# Mutating a minibinder against a metal-sensitive transcriptional regulator

The target is a metal-sensitive transcriptional regulator from an Actinomycetota bacterium, or possibly one domain of it.

Target sequence: MVFREPEVPPMQTSEETKKAQVNRLRRIEGQVRGLQRLIEDDNDCVDVLTQVSATTRALESFAIQLVEQHLQACVREASQDGVDPEAKVMEITAAIARLVRS

Starting binder sequence: SEIKKKLEILKEAVEELMKKIEKAMEEIDKKIKKLESSKGKKDKEIKEEIFKLRIAKRKLRLKYRLFKIILKFIEILLKIAQ

Predicted structure:
């Protein structure tokens, strides 16, 4: 007997996407905890700044992934019957504008 | 179609923004190179300016990466709209 995939219309559920996002943030939280230990252990400034840089890059990559996942959802919605593609273009533009301002 | 036309306008806007970012990053690189060539007169102020320029470039690079992803999805939407 073969386990059957869920028949939910979206091929990837929003719960699966949220779980992946939280797991990535947990890894970044671990990087911040590592910074705390470096400070507590009186590690060299260069080592601390190196870890700060790595943590910053991880957060930037997470933000990029968030935008990509949002755009994927917009593409899927735009492909559905009864959806106004013009409204989706405007939604994507609004999301871009918000991200650029932040 | 109407949606295809709007997507093409959005694509052109994103491409224009990416070109402006590329030019801005090139200008920052030129400024850093000029400051580094004056190392015979090194002081704290020159190092601080280079640091600020590197931060500004990093922010621009992040925006460039974002627009590159957006452009990718606009291309996908254009294929669907055909």
């Amino acid at each position: 007997m073969v386990f059957r995939e869920p028949e939910v219309p979206p091929m990837q559920t929003s719960e699966e996407t949220k779980k992946a996002q939280v797991n990535r943030l947990r890894r970044i939280e671990g990087q911040v905890r590592g910074l705390q230990r470096l400070i507590e252990d009186d590690n060299d400034c260069v080592d601390v700044l190196t870890q700060v840089s790595a943590t910053t890059r991880a957060l930037e990559s997470f933000a990029i992934q968030l935008v990509e996942q949002h755009l994927q959802a917009c593409v899927r919605e735009a492909s559905q019957d009864g959806v106004d593609p013009e409204a989706k273009v405007m939604e994507i533009t609004a999301a871009i504008a918000r991200l650029v301002r932040s | 179609s109407e949606i295809k036309k709007k997507l093409e306008i959005l694509k052109e806007a994103v491409e224009e923004l990416m070109k402006k970012i590329e030019k801005a990053m090139e200008e920052i690189d030129k400024k850093i190179k000029k400051l580094e060539s004056s190392k015979g007169k090194k002081d704290k102020e020159i190092k601080e300016e280079i640091f600020k320029l590197r931060i500004a470039k990093r922010k621009l690079r992040l925006k460039y990466r974002l627009f590159k992803i957006i452009l990718k999805f606009i291309e996908i939407l254009l294929k669907i709209a055909q």

All structures and binding changes here are computational predictions, not measurements.

## Design 1: Lys63Ala/Leu66Phe

Here Lys63Ala/Leu66Phe sharply lowers predicted binding, so the starting binder remains the parent sequence. In the binder's second helix, Leu66 rests against target Ile64 and Val67, while Lys63 has no steady partner. The variant cannot be placed reliably on the target. Phenylalanine may crowd this hydrophobic patch, but either mutation could be responsible.

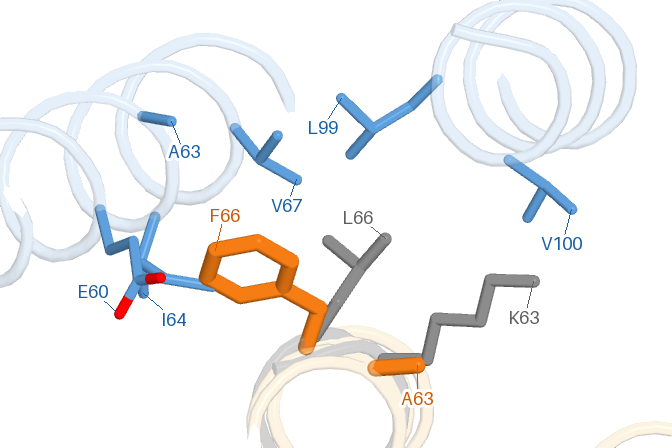
Lys63Ala/Leu66Phe overlaid on the earlier pose near target Ile64, Val67 and Val100, with old side chains gray, new ones orange and target residues blue. Only one of the repeated predictions is pictured each time, with dashes for its possible hydrogen bonds; only those that persist from model to model count as bonds in the text.

## Design 2: Leu66Arg

The predicted effect of Leu66Arg on binding is detrimental, and the mutation is dropped. No dependable pose emerges, plausibly because target Ile64 and Val67 suit a nonpolar leucine and offer nothing to balance arginine's charge.

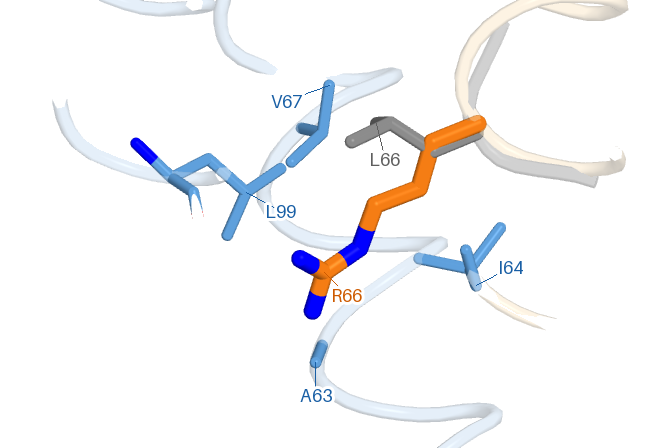
Leu66Arg overlaid on the earlier pose beside target Ile64 and Val67.

## Design 3: Phe73Leu

Between the parent sequence and the Phe73Leu variant, the better predicted binder is the parent, which stays. Phe73, on the binder's second helix, lies across target Glu68, Leu71, Gln72 and Val75. Leucine leaves the placement uncertain, suggesting that hydrophobicity alone cannot replace a flat ring.

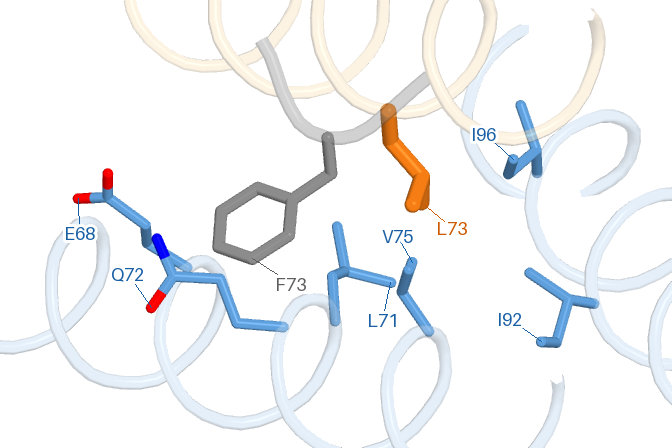
Phe73Leu with target Glu68, Leu71, Gln72 and Val75.

## Design 4: Lys63Val

Basically, Lys63Val pushes predicted binding downward and is set aside. Binder Lys63 has no consistent target contact and the variant has no clear pose, so contacts do not explain the loss. Valine's low helix propensity is one possible cause.

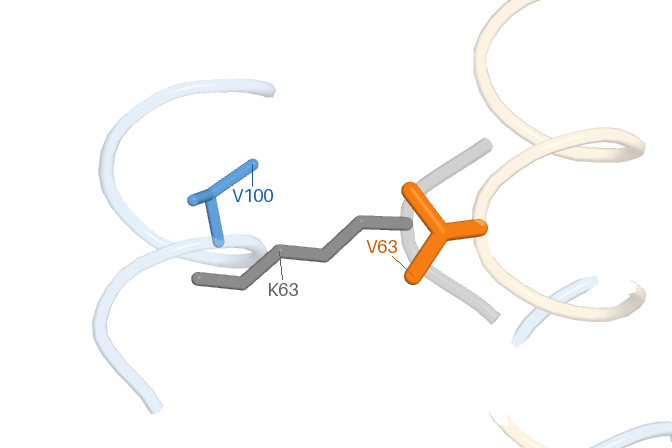
Lys63Val with target Val100.

## Design 5: Ile69Gln

Relative to the parent sequence, Ile69Gln is expected to bind worse, so isoleucine stays. Binder Ile69 leans on target Glu68, whereas the variant finds no settled position. Polar glutamine may cover the carbon portion of that glutamate less well.

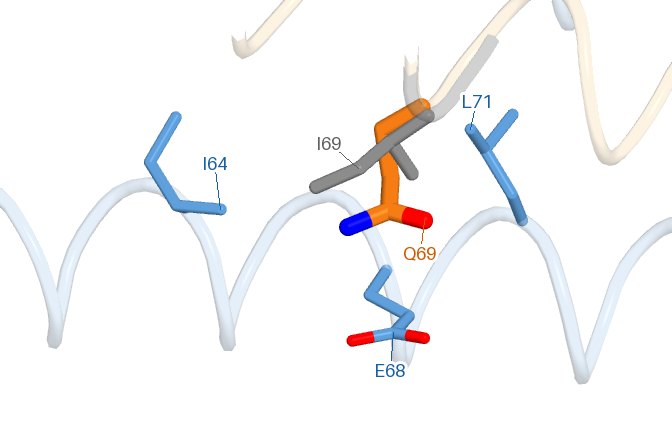
Ile69Gln overlaid on the earlier pose near target Ile64, Glu68 and Leu71.

## Design 6: Ile3Ala

Grafting Ile3Ala onto the parent sequence improves its modelled grip on the target. Early in the binder's first helix, Ile3 only grazes target Val89. Ala3 nestles against target Val89 and Met90 and makes a backbone hydrogen bond with target Glu86.

Binder Glu2 and Lys6 also gain contact with target Met90, and binder Ile76 with target Val75. The smaller side chain probably lets this end of the binder sit closer. Ile3Ala joins the parent sequence.

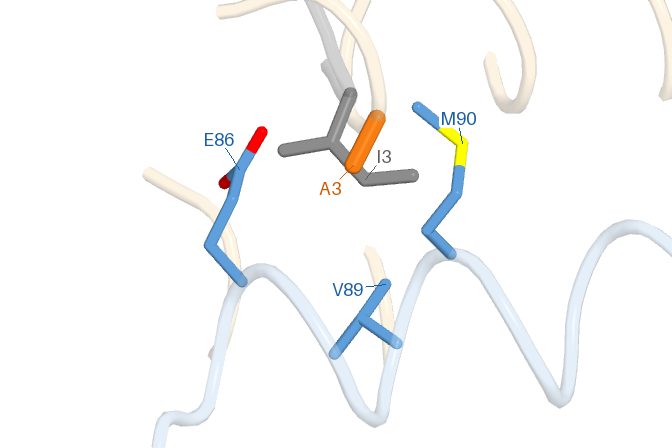
Ile3Ala with target Glu86, Val89 and Met90, the old binder overlaid on the new pose.

## Design 7: Glu2Leu/Lys6Phe

Here Glu2Leu/Lys6Phe greatly lowers predicted binding, and neither mutation is kept. Both original binder residues touch target Met90. Hydrophobic replacements might seem to suit methionine, yet they yield no reliable complex. Their shapes may fit poorly, or the helix may lose a stabilizing charge pair.

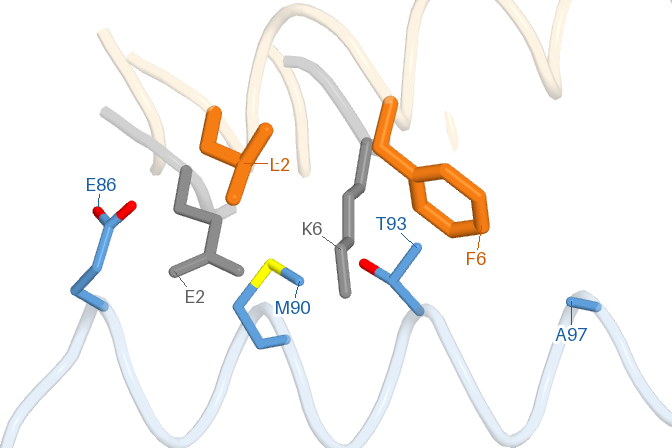
Glu2Leu/Lys6Phe with target Glu86, Met90 and Thr93.

## Design 8: Leu66Phe/Ile69Lys

The computed effect of Leu66Phe/Ile69Lys on binding is strongly detrimental, and the pair is discarded. In the parent sequence, Leu66 meets target Val67 and Ile69 meets target Glu68. Lysine could in principle pair with that glutamate, but no convincing pose appears. Leu66Phe features in a large loss again, though its own share remains unknown.

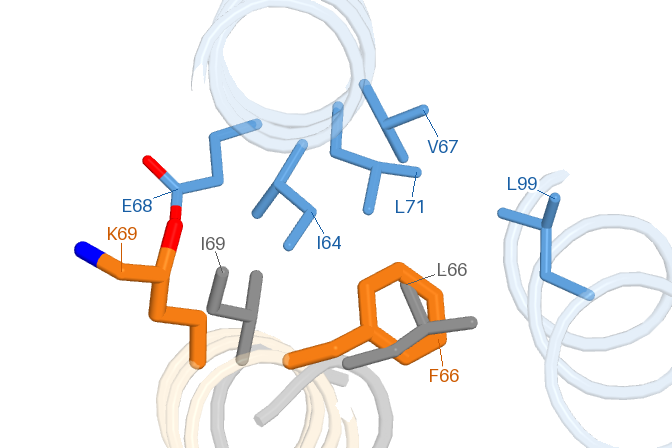
Leu66Phe/Ile69Lys with target Ile64, Val67 and Glu68.

## Design 9: Phe73His

Of the parent sequence and the Phe73His variant, neither is clearly the better predicted binder, so phenylalanine stays. Histidine retains contact with target Leu71, Gln72 and Val75 but loses Glu68. Elsewhere, binder Ile74 gains target Ile96, while binder Leu77 loses target Val89. Since histidine is tolerated at position 73 and leucine is costly, ring shape appears to matter.

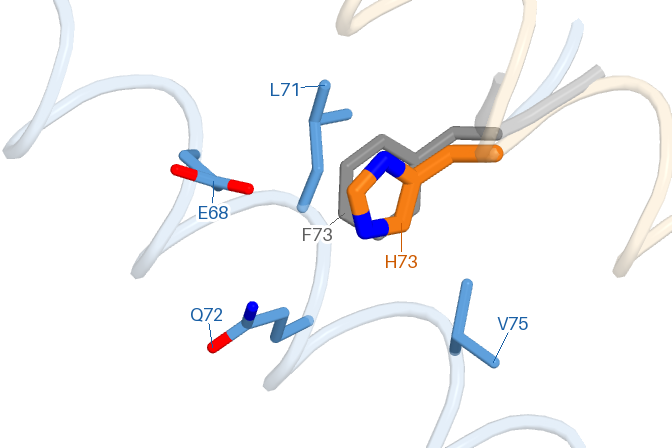
Phe73His with target Glu68, Leu71, Gln72 and Val75.

## Design 10: Glu2His

Glu2His leaves predicted binding basically where it is and is not adopted. Binder Glu2 lies against target Met90, whereas histidine merely brushes target Glu86 and Met90. The glutamate's packing therefore seems dispensable.

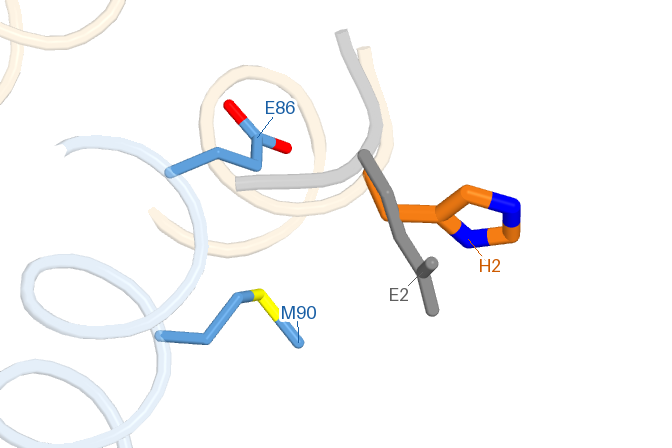
Glu2His with target Glu86 and Met90.

## Design 11: Leu10Gly/Leu77Lys

Relative to the parent sequence, Leu10Gly/Leu77Lys is expected to bind far worse, so both leucines stay. Binder Leu10 covers target Ile96 and Ala97, and binder Leu77 sits among target Val75, Val89 and Ile92. The variant's placement is unresolved. Glycine removes packing surface and favors helices poorly, while lysine brings charge to a nonpolar patch, so either could be damaging.

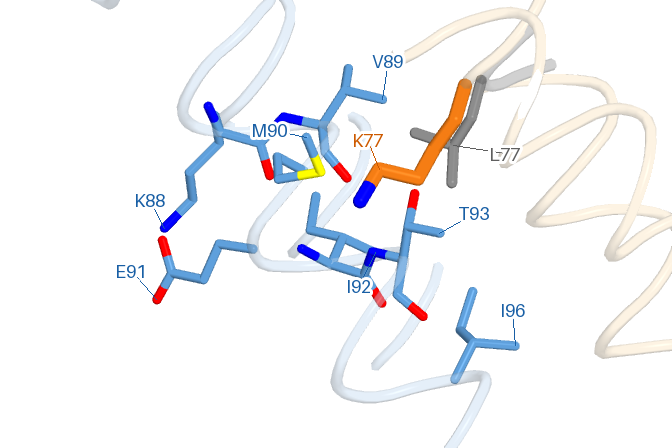
Leu77Lys overlaid on the earlier pose near target Val89, Ile92 and Ile96.

## Design 12: Leu10Asp/Arg58Gln

Grafting Leu10Asp/Arg58Gln onto the parent sequence greatly loosens its predicted grip, and the pair is dropped. Replacing binder Arg58 removes a positive charge close to target Arg57, which might ease repulsion, yet no trustworthy pose results. An aspartate facing target Ile96 and Ala97 plausibly outweighs any relief, although the two effects are not separated.

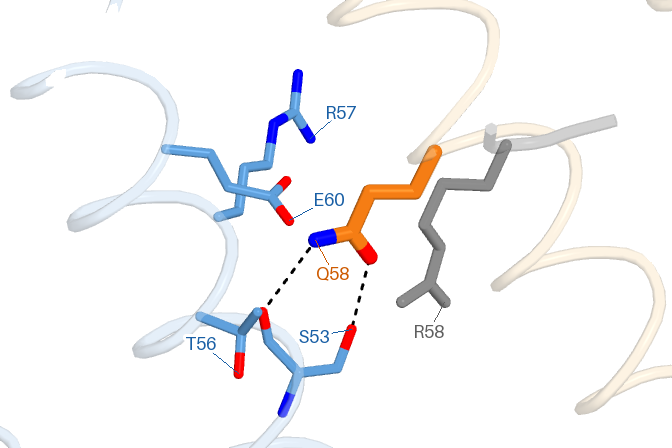
Arg58Gln with target Ser53, Thr56, Arg57 and Glu60.

## Design 13: Leu77Arg

Here Leu77Arg lowers computed binding steeply and is rejected. The leucine's contacts with target Val75, Val89 and Ile92 give way to an uncertain pose. This single mutation is more direct evidence that the patch disfavors a long, charged side chain.

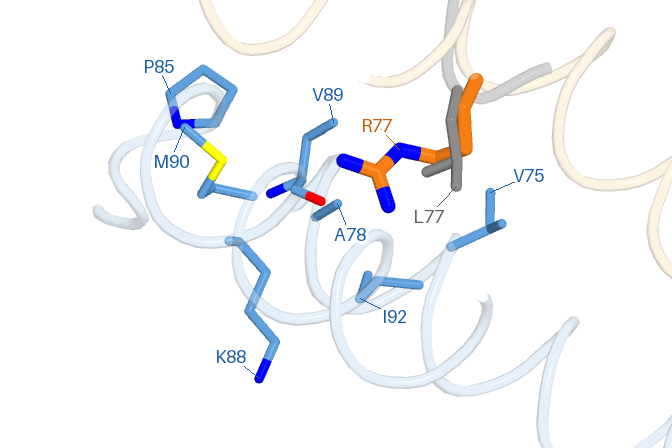
Leu77Arg overlaid on the earlier pose near target Val75, Val89 and Ile92.

## Design 14: Leu10Phe

The effect of Leu10Phe on predicted binding is unfavorable, so leucine stays. Phenylalanine keeps target Ile96 and Ala97 and reaches Val100, while binder Ala3 gains packing against target Glu86. However, binder Glu2, Val14 and Ile70 lose their respective contacts with target Met90, Val100 and Leu99. The larger ring may gain its contact by propping other residues away.

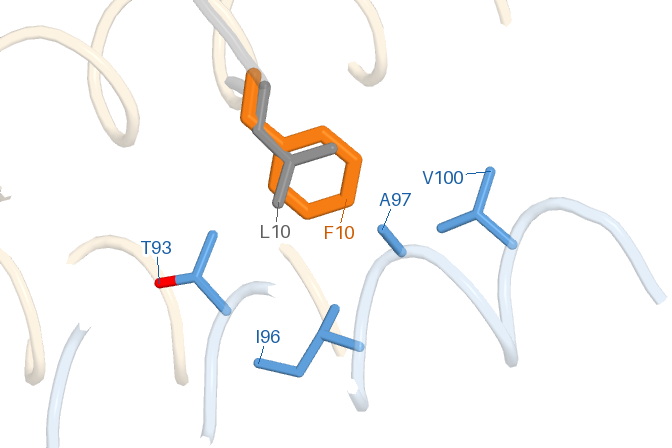
Leu10Phe with target Ile96, Ala97 and Val100.

## Design 15: Phe67Gln

Between the parent sequence and the Phe67Gln variant, predicted binding favors neither, and the parent stands. Binder Phe67 rests on target Val100, which glutamine hardly reaches. Binder Ile74 meanwhile picks up target Ile96, so the ring's contribution may be small or compensated.

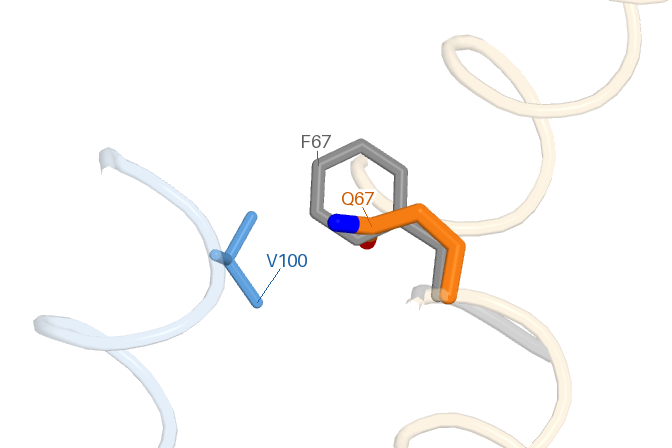
Phe67Gln with target Val100.

## Design 16: Ile70Lys

Ile70Lys pushes predicted binding far downward and is not retained. From the binder's second helix, Ile70 presses against target Leu99 and Val100. Lysine gives no well-defined complex, probably because burying its charge against these hydrocarbon side chains is costly.

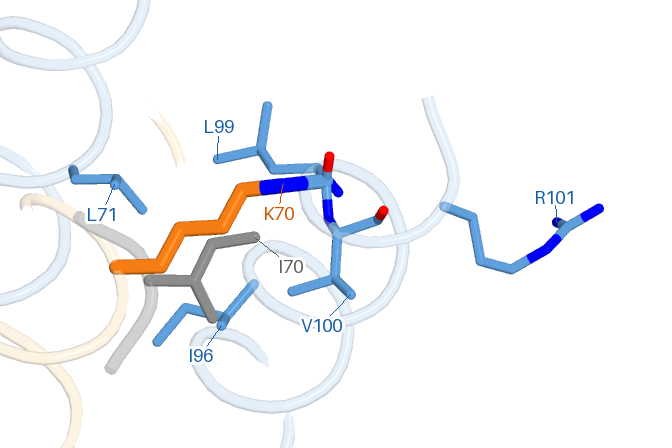
Ile70Lys with target Ile96, Leu99 and Val100.

## Design 17: Ala81Leu

Relative to the parent sequence, Ala81Leu is expected to bind better. Near the binder's C-terminus, alanine scarcely reaches target Val89, whereas leucine engages both Pro85 and Val89 on the target, apparently extending the hydrophobic interface.

Further away, binder Ser1 and Glu2 gain hydrogen bonds to target Glu86, and binder Arg58 forms a salt bridge with target Glu60. Ala81Leu is carried forward alongside Ile3Ala.

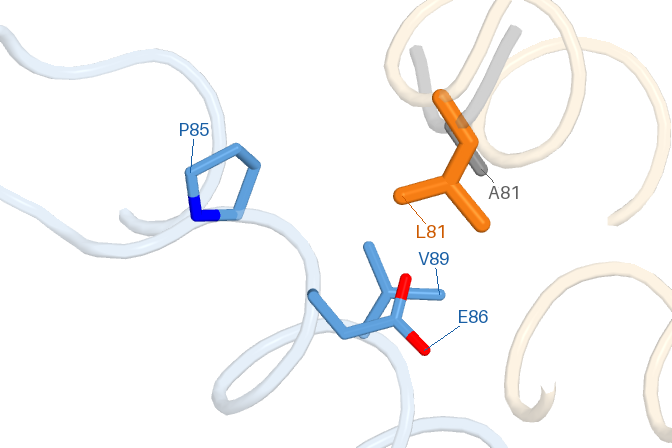
Ala81Leu with target Pro85, Glu86 and Val89.

## Design 18: Ala13Glu/Phe73Tyr

Grafting Ala13Glu/Phe73Tyr onto the parent sequence tightens its modelled grip. On the binder's first helix, Ala13 has no regular partner, but Glu13 forms a salt bridge with target Arg101. Binder Tyr73 preserves the ring's packing against target Glu68, Leu71, Gln72 and Val75 and adds hydrogen bonds to Glu68 and Gln72, presumably through its hydroxyl.

Both mutations add plausible polar interactions, so neither can take sole credit. Both enter the parent sequence.

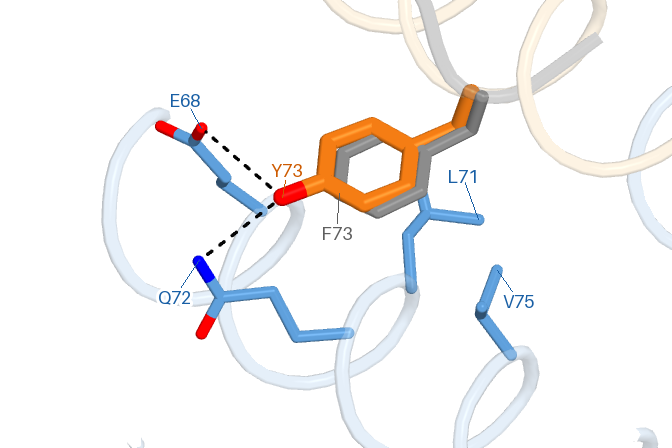
Phe73Tyr with target Glu68, Leu71, Gln72 and Val75.

## Design 19: Phe51Trp

Here Phe51Trp keeps predicted binding about steady and is not adopted. At this position in the binder's second helix, neither ring makes lasting contact with the target, which likely explains the indifference.

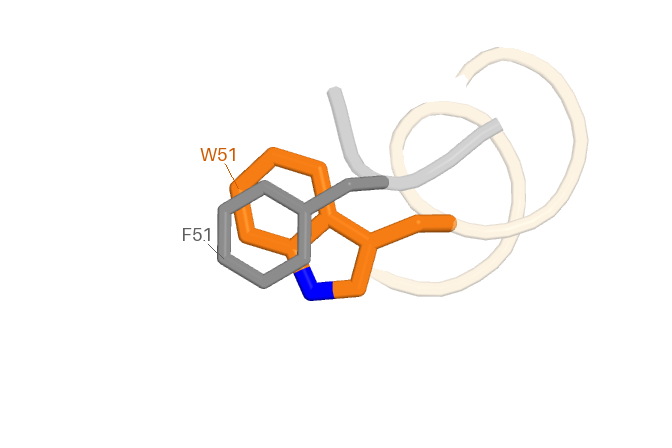
Phe51Trp, with no target residue close enough to draw.

## The resulting binder

The best design carries Ile3Ala/Ala13Glu/Phe73Tyr/Ala81Leu. It is predicted to bind far better than the starting binder, and its interface is modelled with confidence.

Final binder sequence: SEAKKKLEILKEEVEELMKKIEKAMEEIDKKIKKLESSKGKKDKEIKEEIFKLRIAKRKLRLKYRLFKIILKYIEILLKILQ

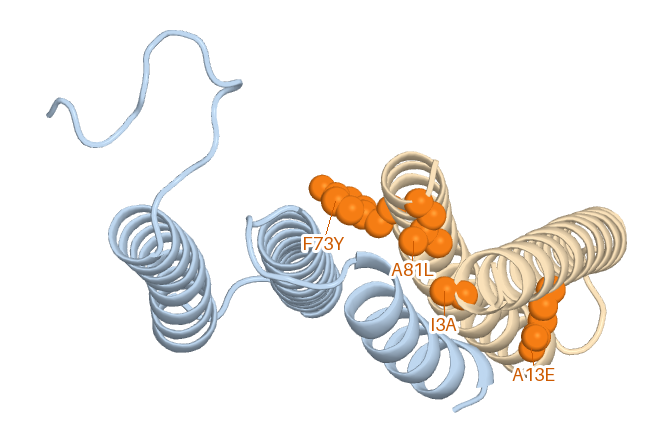
The whole final complex, with the target pale blue, the binder pale orange and side chains that differ from the start as orange spheres.

## What this target wants from a binder

The predictions favor an aliphatic core spanning both binder helices. Leu10 covers target Ile96, Ala97 and Val100; Leu66 meets target Ile64 and Val67; Ile69 meets target Ile64 and Glu68; Ile70 meets target Leu99 and Val100; and Leu77 sits among target Val75, Val89 and Ile92.

Near the binder's ends, they favor a small alanine at position 3, beside target Glu86 and Met90, and a larger leucine at 81, against target Val89. Binder position 73 appears to need an aromatic ring, and tyrosine there is favored in combination with Glu13 facing target Arg101. Binder positions 2, 51 and 67 each tolerate the single substitution tried.

The predictions argue against positive charge at binder positions 66, 70 and 77, glutamine at 69, leucine at 73 and a bulky phenylalanine at 10. They also favor keeping Lys63 over valine, even though it makes no steady contact with the target.